Designing an antibody Fv against the bacterial Pathogenicity locus protein

Target, the Pathogenicity locus protein or one domain of it: MKMSEQSKKAILKNLQSLTNVGPAIAKKLYLIGIRTPEEAINADPEDLYRRLQEKLGCHVDRCVLYVFRGAKTGRPWPECSDKPKL

Starting Fv (heavy and light chain residues prefixed H: and L:, numbered sequentially along each chain): VH: QVQLVQSGAEVKKPGSSVKVSCKASGGSSSIYAISWVRQAPGQGLEWMGGIVIGFGDTNYAQKFQGRVTITADESTSTAYMELSSLRSEDTAVYYCARNDSEHFLRGGFDANTMDIWGQGTTVTVSS VL: QSALTQPASVSASPGQSITISCTGTSSDDEDFNHVSWYQQHPGKAPKLLIFDEKPASSGVSHRFSGSKSGNTASLTISGLQAEDEADYYCASEDLSDRIVFGTGTKVTVL

All structures and outcomes here are computed predictions, and none has been tested by experiment.

1. Which way does predicted affinity move with L:serine 96 to threonine, at a CDR-L3 position that only grazes the target's Leu56 and Cys58? It stays about where it is. Threonine brushes the same pair, and keeping the hydroxyl while adding a methyl seems to change little. The starting design remains the baseline.

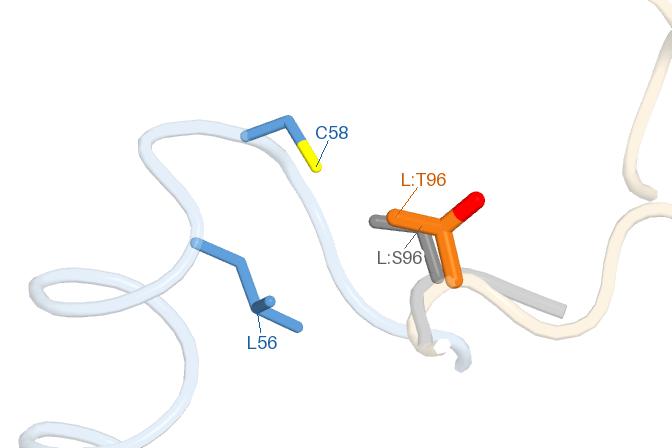
L:serine 96 to threonine beside the target's Leu56 and Cys58, with the old side chain gray, the new one orange and target residues blue. In every panel, a dashed line is a polar contact in that particular model; the description keeps to bonds found in a majority of the models.

2. L:serine 96 to tyrosine puts an aromatic ring at that same light contact with Leu56 and Cys58. Which is predicted to bind more tightly, this variant or the baseline? The baseline. The variant cannot be placed reliably on the target, so its contacts are unknown, but the ring may be too bulky for the site.

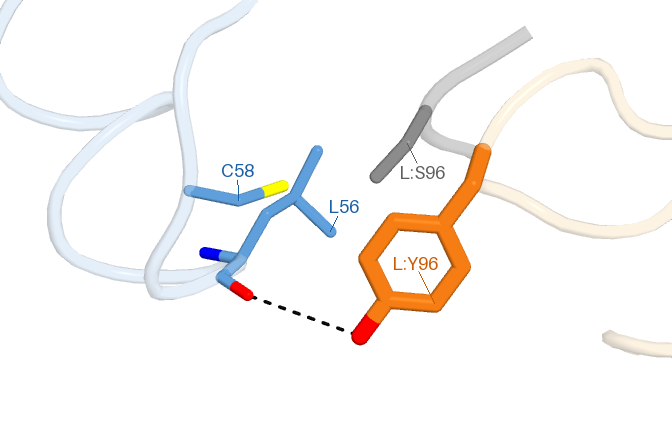
L:serine 96 to tyrosine, with the target's Leu56 and Cys58.

3. In CDR-L1, L:Asn33 hydrogen-bonds to the target's Lys27. Might L:asparagine 33 to histidine be expected to weaken binding? No, binding should be similar. Histidine keeps the bond and also rests against Lys27, so either polar side chain appears to serve. The baseline stands.

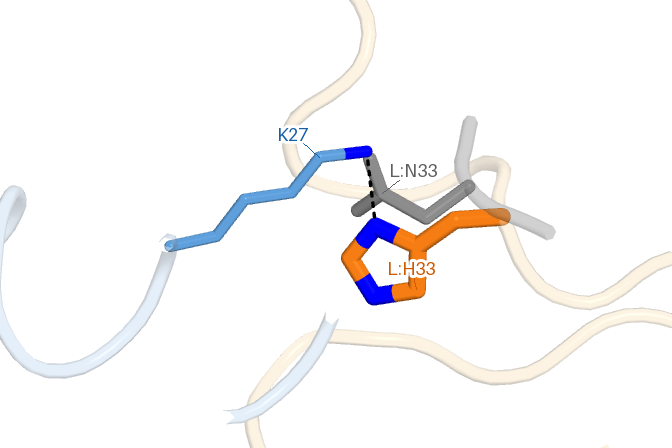
L:asparagine 33 to histidine, with the target's Lys27.

4. H:Phe104 in CDR-H3 lies against the target's Trp77. Does H:phenylalanine 104 to leucine damage predicted binding? It does not; binding holds steady. The packing gives way to a backbone hydrogen bond with Trp77, apparently an even trade, and the swap is not kept.

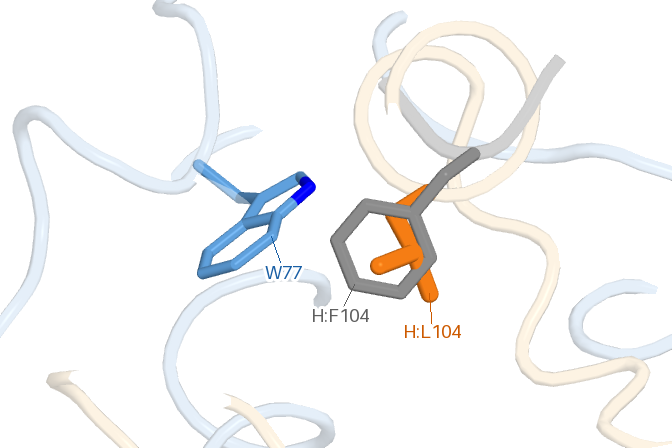
H:phenylalanine 104 to leucine, with the target's Trp77.

5. L:Leu95 in CDR-L3 nestles against the target's Lys27, Leu31 and Leu56. How does L:leucine 95 to methionine fare in the prediction? About as well as the baseline, which stays. Methionine keeps all three partners and adds packing and a backbone hydrogen bond with Lys28. A flexible hydrophobic chain of similar size seems to suit this patch of leucines and lysine stems equally well.

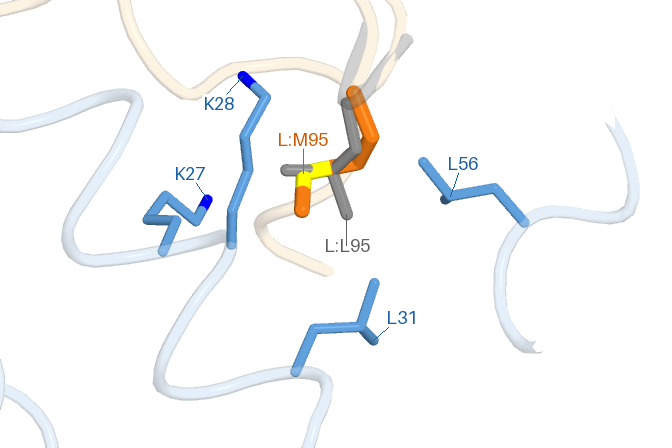
L:leucine 95 to methionine, with the target's Lys27, Lys28, Leu31 and Leu56.

6. L:serine 96 to alanine removes the hydroxyl from the residue that skims the target's Leu56 and Cys58. Where does predicted affinity go? Sharply upward, and this variant becomes the baseline. Alanine still only skims the pair, and H:Ile31 loses its contact with the target's Trp77, so the contacts do not explain the gain. A small nonpolar group may sit more comfortably than a hydroxyl beside these hydrophobic residues.

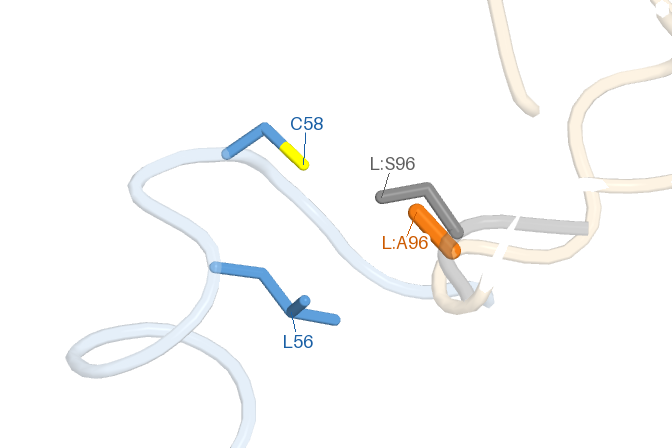
L:serine 96 to alanine, with the target's Leu56 and Cys58.

7. Nearby, L:Arg98 makes glancing contact with the target's Cys58. Between L:arginine 98 to leucine and the baseline, which is modelled as the tighter binder? The baseline. Leucine finds no lasting partner on the target, although H:Ile31 returns to Trp77. So faint a contact hardly explains the drop, and the loss of a charged, water-friendly side chain may matter more.

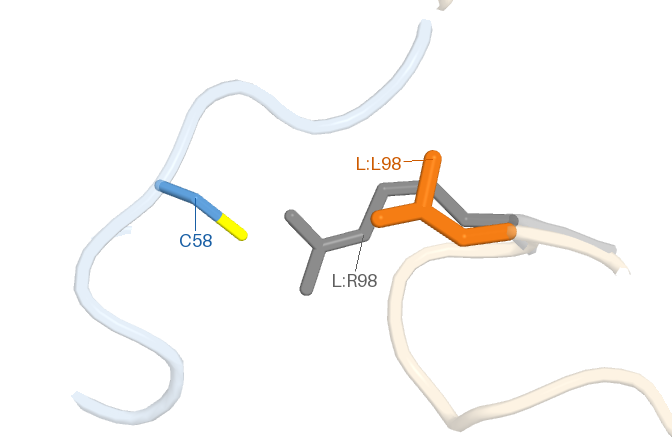
L:arginine 98 to leucine, with the target's Cys58.

8. In CDR-H2, H:Asp57 hydrogen-bonds to the target's His59 and the backbone of Arg62, and presses against Arg62 and the like-charged Asp61. Should H:aspartate 57 to alanine be expected to bind more poorly? No, about equally, so the baseline is unchanged. Alanine only brushes Asp61, Arg62 and Cys63. Relief from charge repulsion probably offsets the lost hydrogen bonds.

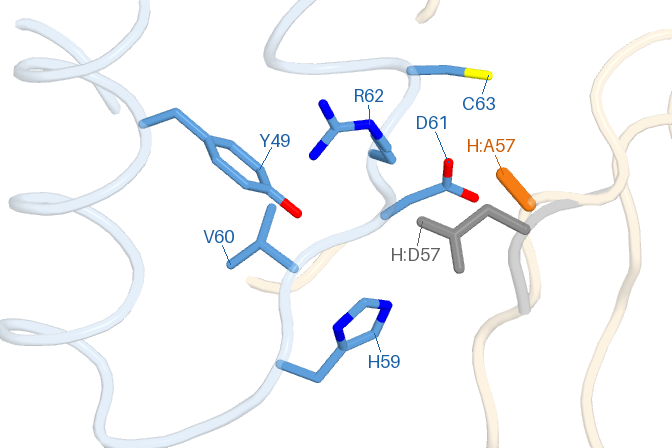
H:aspartate 57 to alanine, with the target's His59, Asp61, Arg62, Cys63 and neighbors.

9. L:Asp28 in CDR-L1 forms a salt bridge with the target's Lys8. Does reversing the charge, L:aspartate 28 to arginine, harm computed binding? No, binding is stable, and the baseline stays. Arginine lies loosely by the target's Leu31 and Leu56 while L:Glu30 takes over the bridge to Lys8. This acid-rich loop seems able to supply a substitute.

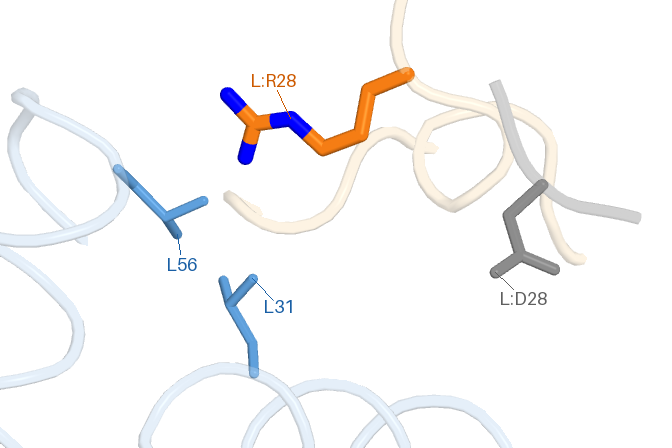
L:aspartate 28 to arginine, with the old binder laid onto the new pose and the target's Leu31 and Leu56 drawn.

10. H:Gly107 in CDR-H3 sits at the fringe of the target's Asn20, Gly22 and Ile25. How is H:glycine 107 to serine predicted to fare? About the same as the baseline, so glycine stays. Serine makes the same faint contacts, suggesting room for a small side chain but no reward for this one.

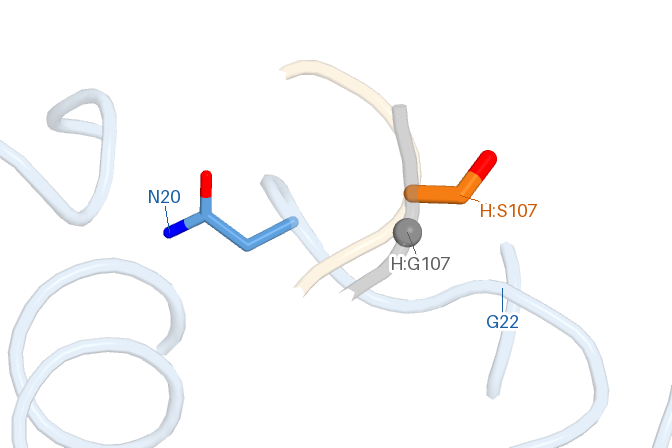
H:glycine 107 to serine, with the target's Asn20 and Gly22.

11. Which way does modelled affinity move with L:arginine 98 to lysine, at the position that grazes the target's Cys58? Neither way, and arginine is retained. Lysine, like leucine, has no stable target contact, yet it carries no penalty. That points to positive charge or polarity as the useful property here.

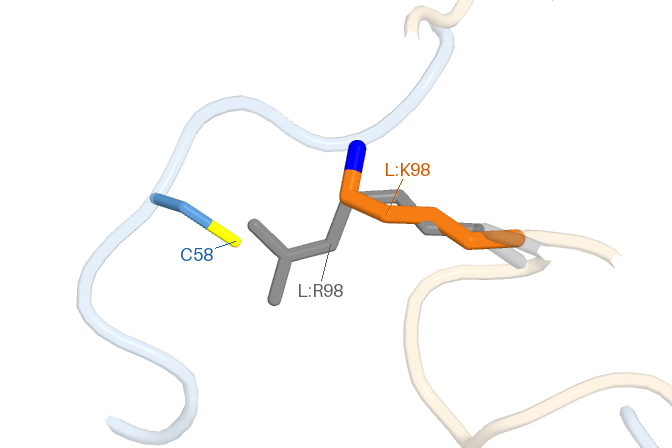
L:arginine 98 to lysine, with the target's Cys58.

12. L:alanine 96 to methionine lengthens the side chain that lightly meets the target's Leu56 and Cys58. Is the variant or the baseline predicted to bind more tightly? The baseline, by a wide margin. Methionine does settle against Cys58, but H:Asp57 loses its hydrogen bond to the target's His59. As tyrosine also suggests, bulk here may push the binder out of position.

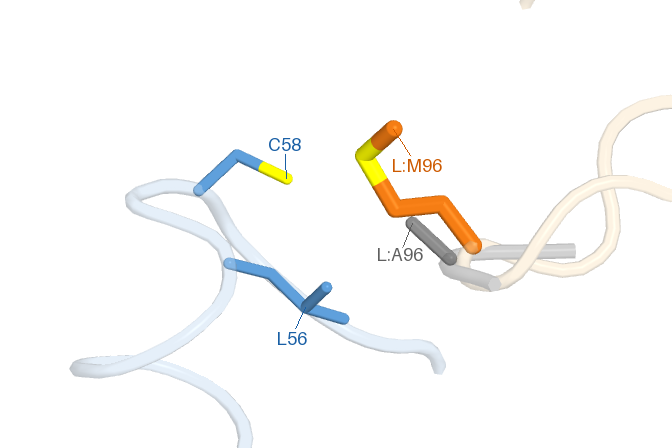
L:alanine 96 to methionine, with the target's Leu56 and Cys58.

13. In the current baseline, L:Leu95 rests on the target's Lys27 and Leu31 and makes a backbone hydrogen bond with Lys28. Might L:leucine 95 to tryptophan bind more poorly? Yes, much poorer binding is expected, and leucine stays. Tryptophan keeps those contacts and adds packing on Lys28 and Leu56. Elsewhere, H:Phe104 gains a backbone hydrogen bond to Trp77, H:Phe109 meets Ile25, and L:Glu30 pairs with Lys8. These gains cannot account for the loss; perhaps the large, rigid ring strains a site that accepts leucine and methionine.

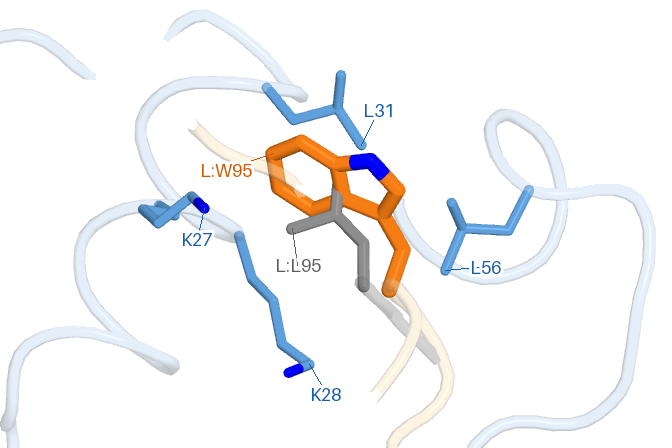
L:leucine 95 to tryptophan, with the target's Lys27, Lys28, Leu31 and Leu56.

14. H:Asp57 still bonds to the target's His59 and Arg62 backbone while crowding the negative Asp61. Does H:aspartate 57 to threonine hurt predicted binding? No, binding improves, and this variant is the new baseline. Threonine trades the old contacts for a hydrogen bond to Asp61. Since alanine removes the charge without a gain, the benefit probably comes from also giving Asp61 a hydrogen-bond partner.

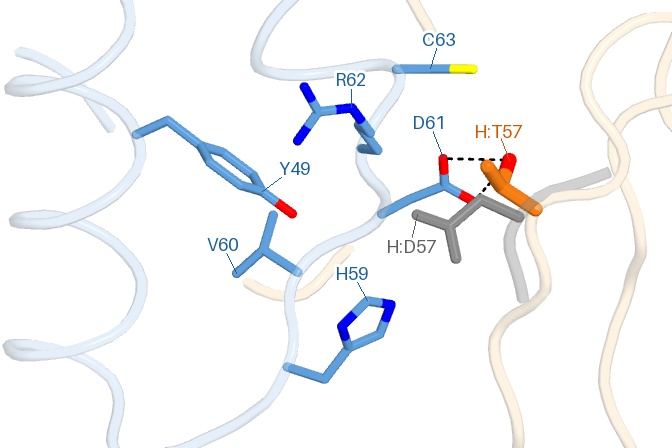
H:aspartate 57 to threonine, with the target's His59, Asp61, Arg62, Cys63 and neighbors.

15. H:Phe109 in CDR-H3 lies against the target's Asp61, Cys63, Val64 and Trp77. How does H:phenylalanine 109 to leucine compare in the model? It comes out about level and is not adopted. Leucine keeps all but Asp61, and L:Asp31 gains a backbone hydrogen bond to the target's Lys27. This largely hydrophobic patch does not seem to need an aromatic ring.

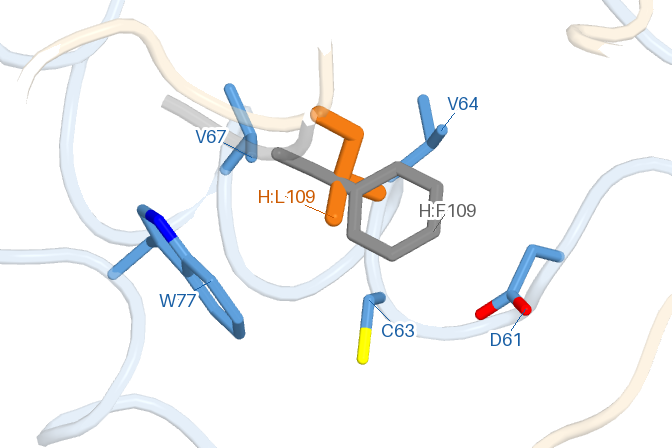
H:phenylalanine 109 to leucine, with the target's Asp61, Cys63, Val64, Val67 and Trp77.

16. H:Phe104 still rests on the target's Trp77. On the present baseline, where does H:phenylalanine 104 to leucine take predicted affinity? Nowhere in particular, so phenylalanine stays. Leucine now both packs against Trp77 and bonds to it through the backbone. H:Thr57 gains contact with Arg62, H:Phe109 trades Asp61 for Val67, and H:Gly54 loses its backbone bond to Lys83. Either hydrophobic residue appears adequate at this position.

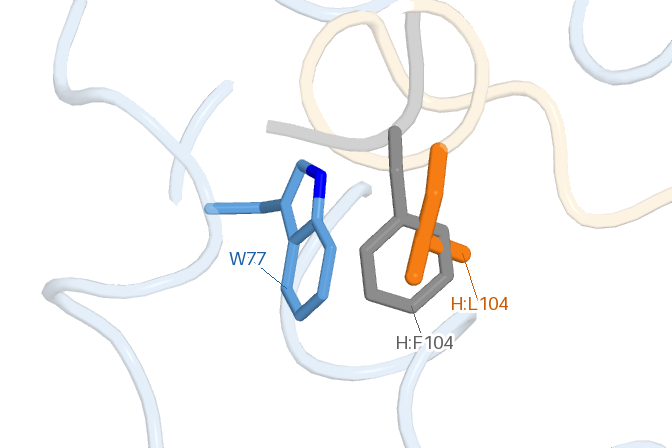
H:phenylalanine 104 to leucine on the updated baseline, with the target's Trp77.

17. H:phenylalanine 109 to arginine replaces the ring that touches the target's Asp61, Cys63, Val64 and Trp77. Which should bind more tightly, variant or baseline? The variant, by prediction, and it becomes the baseline. Arginine forms a salt bridge with Asp61 and packs against Val67 and Trp77. H:Thr57 also meets Arg62, and H:Asp110 bonds to the backbone of the target's Gly22. Arginine probably wins because its stem preserves some packing while its tip answers a negative charge, which neither phenylalanine nor leucine can do.

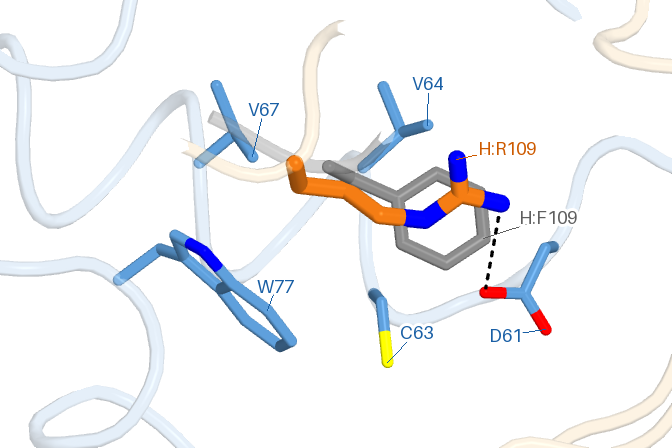
H:phenylalanine 109 to arginine, with the target's Asp61, Cys63, Val64, Val67 and Trp77.

18. L:His34 in CDR-L1 leans on the target's Pro23. Is L:histidine 34 to glycine expected to weaken binding? No, it should be similar, and the baseline holds. Glycine makes no lasting contact, but L:Asn33 moves onto Pro23, and L:Asp31 replaces L:Asp29 in a backbone hydrogen bond with Lys27. H:Gly54 loses its bond to Lys83. Neighbors in the loop seem to cover for the missing ring.

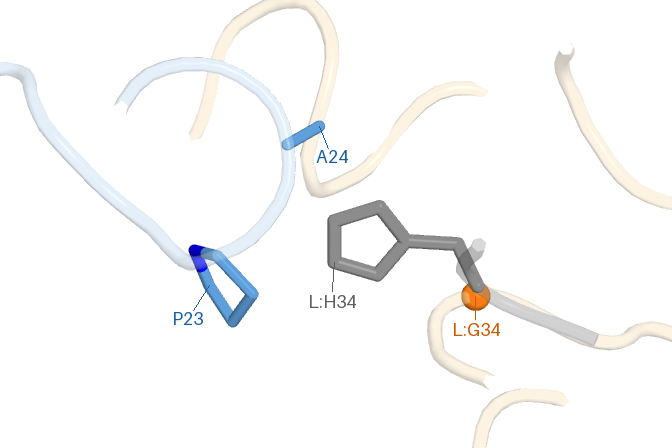
L:histidine 34 to glycine, with the target's Pro23 and Ala24.

The best design is variant 17, which carries L:Ala96, H:Thr57 and H:Arg109. It is predicted to bind far better than the starting design, and its interface is modelled with confidence.

Final sequence: VH: QVQLVQSGAEVKKPGSSVKVSCKASGGSSSIYAISWVRQAPGQGLEWMGGIVIGFGTTNYAQKFQGRVTITADESTSTAYMELSSLRSEDTAVYYCARNDSEHFLRGGRDANTMDIWGQGTTVTVSS VL: QSALTQPASVSASPGQSITISCTGTSSDDEDFNHVSWYQQHPGKAPKLLIFDEKPASSGVSHRFSGSKSGNTASLTISGLQAEDEADYYCASEDLADRIVFGTGTKVTVL

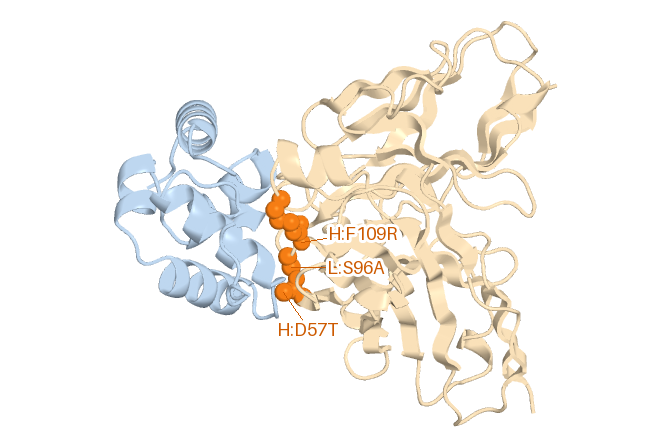
The whole final complex, with the target pale blue, the binder pale orange and side chains that differ from the start as orange spheres.

The predictions favor a binder that complements the target's Asp61, with a neutral hydrogen-bonding side chain at H:57 and a long, positive one at H:109. They also favor hydrophobic cover for the surface around Cys63, Tyr66, Trp77 and Pro78, supplied by H:Val52, H:Phe55, H:Phe104 and H:Leu105, although of these only H:104 is varied. H:Asp110, also unvaried, bonds to the target's backbone at Gly22, Ala24 and Ile25.

In the light chain, the models pair L:Glu30 and L:Asp97 with the target's Lys8 and Lys28, and accept asparagine or histidine at L:33 for Lys27. They prefer a medium-sized hydrophobic residue at L:95, tiny nonpolar alanine at L:96 beside Leu56 and Cys58, and a basic residue at L:98. They argue against tryptophan at L:95, bulk at L:96, leucine at L:98 and a negative charge facing Asp61. Extra contacts alone are no guarantee of better predicted binding on this target.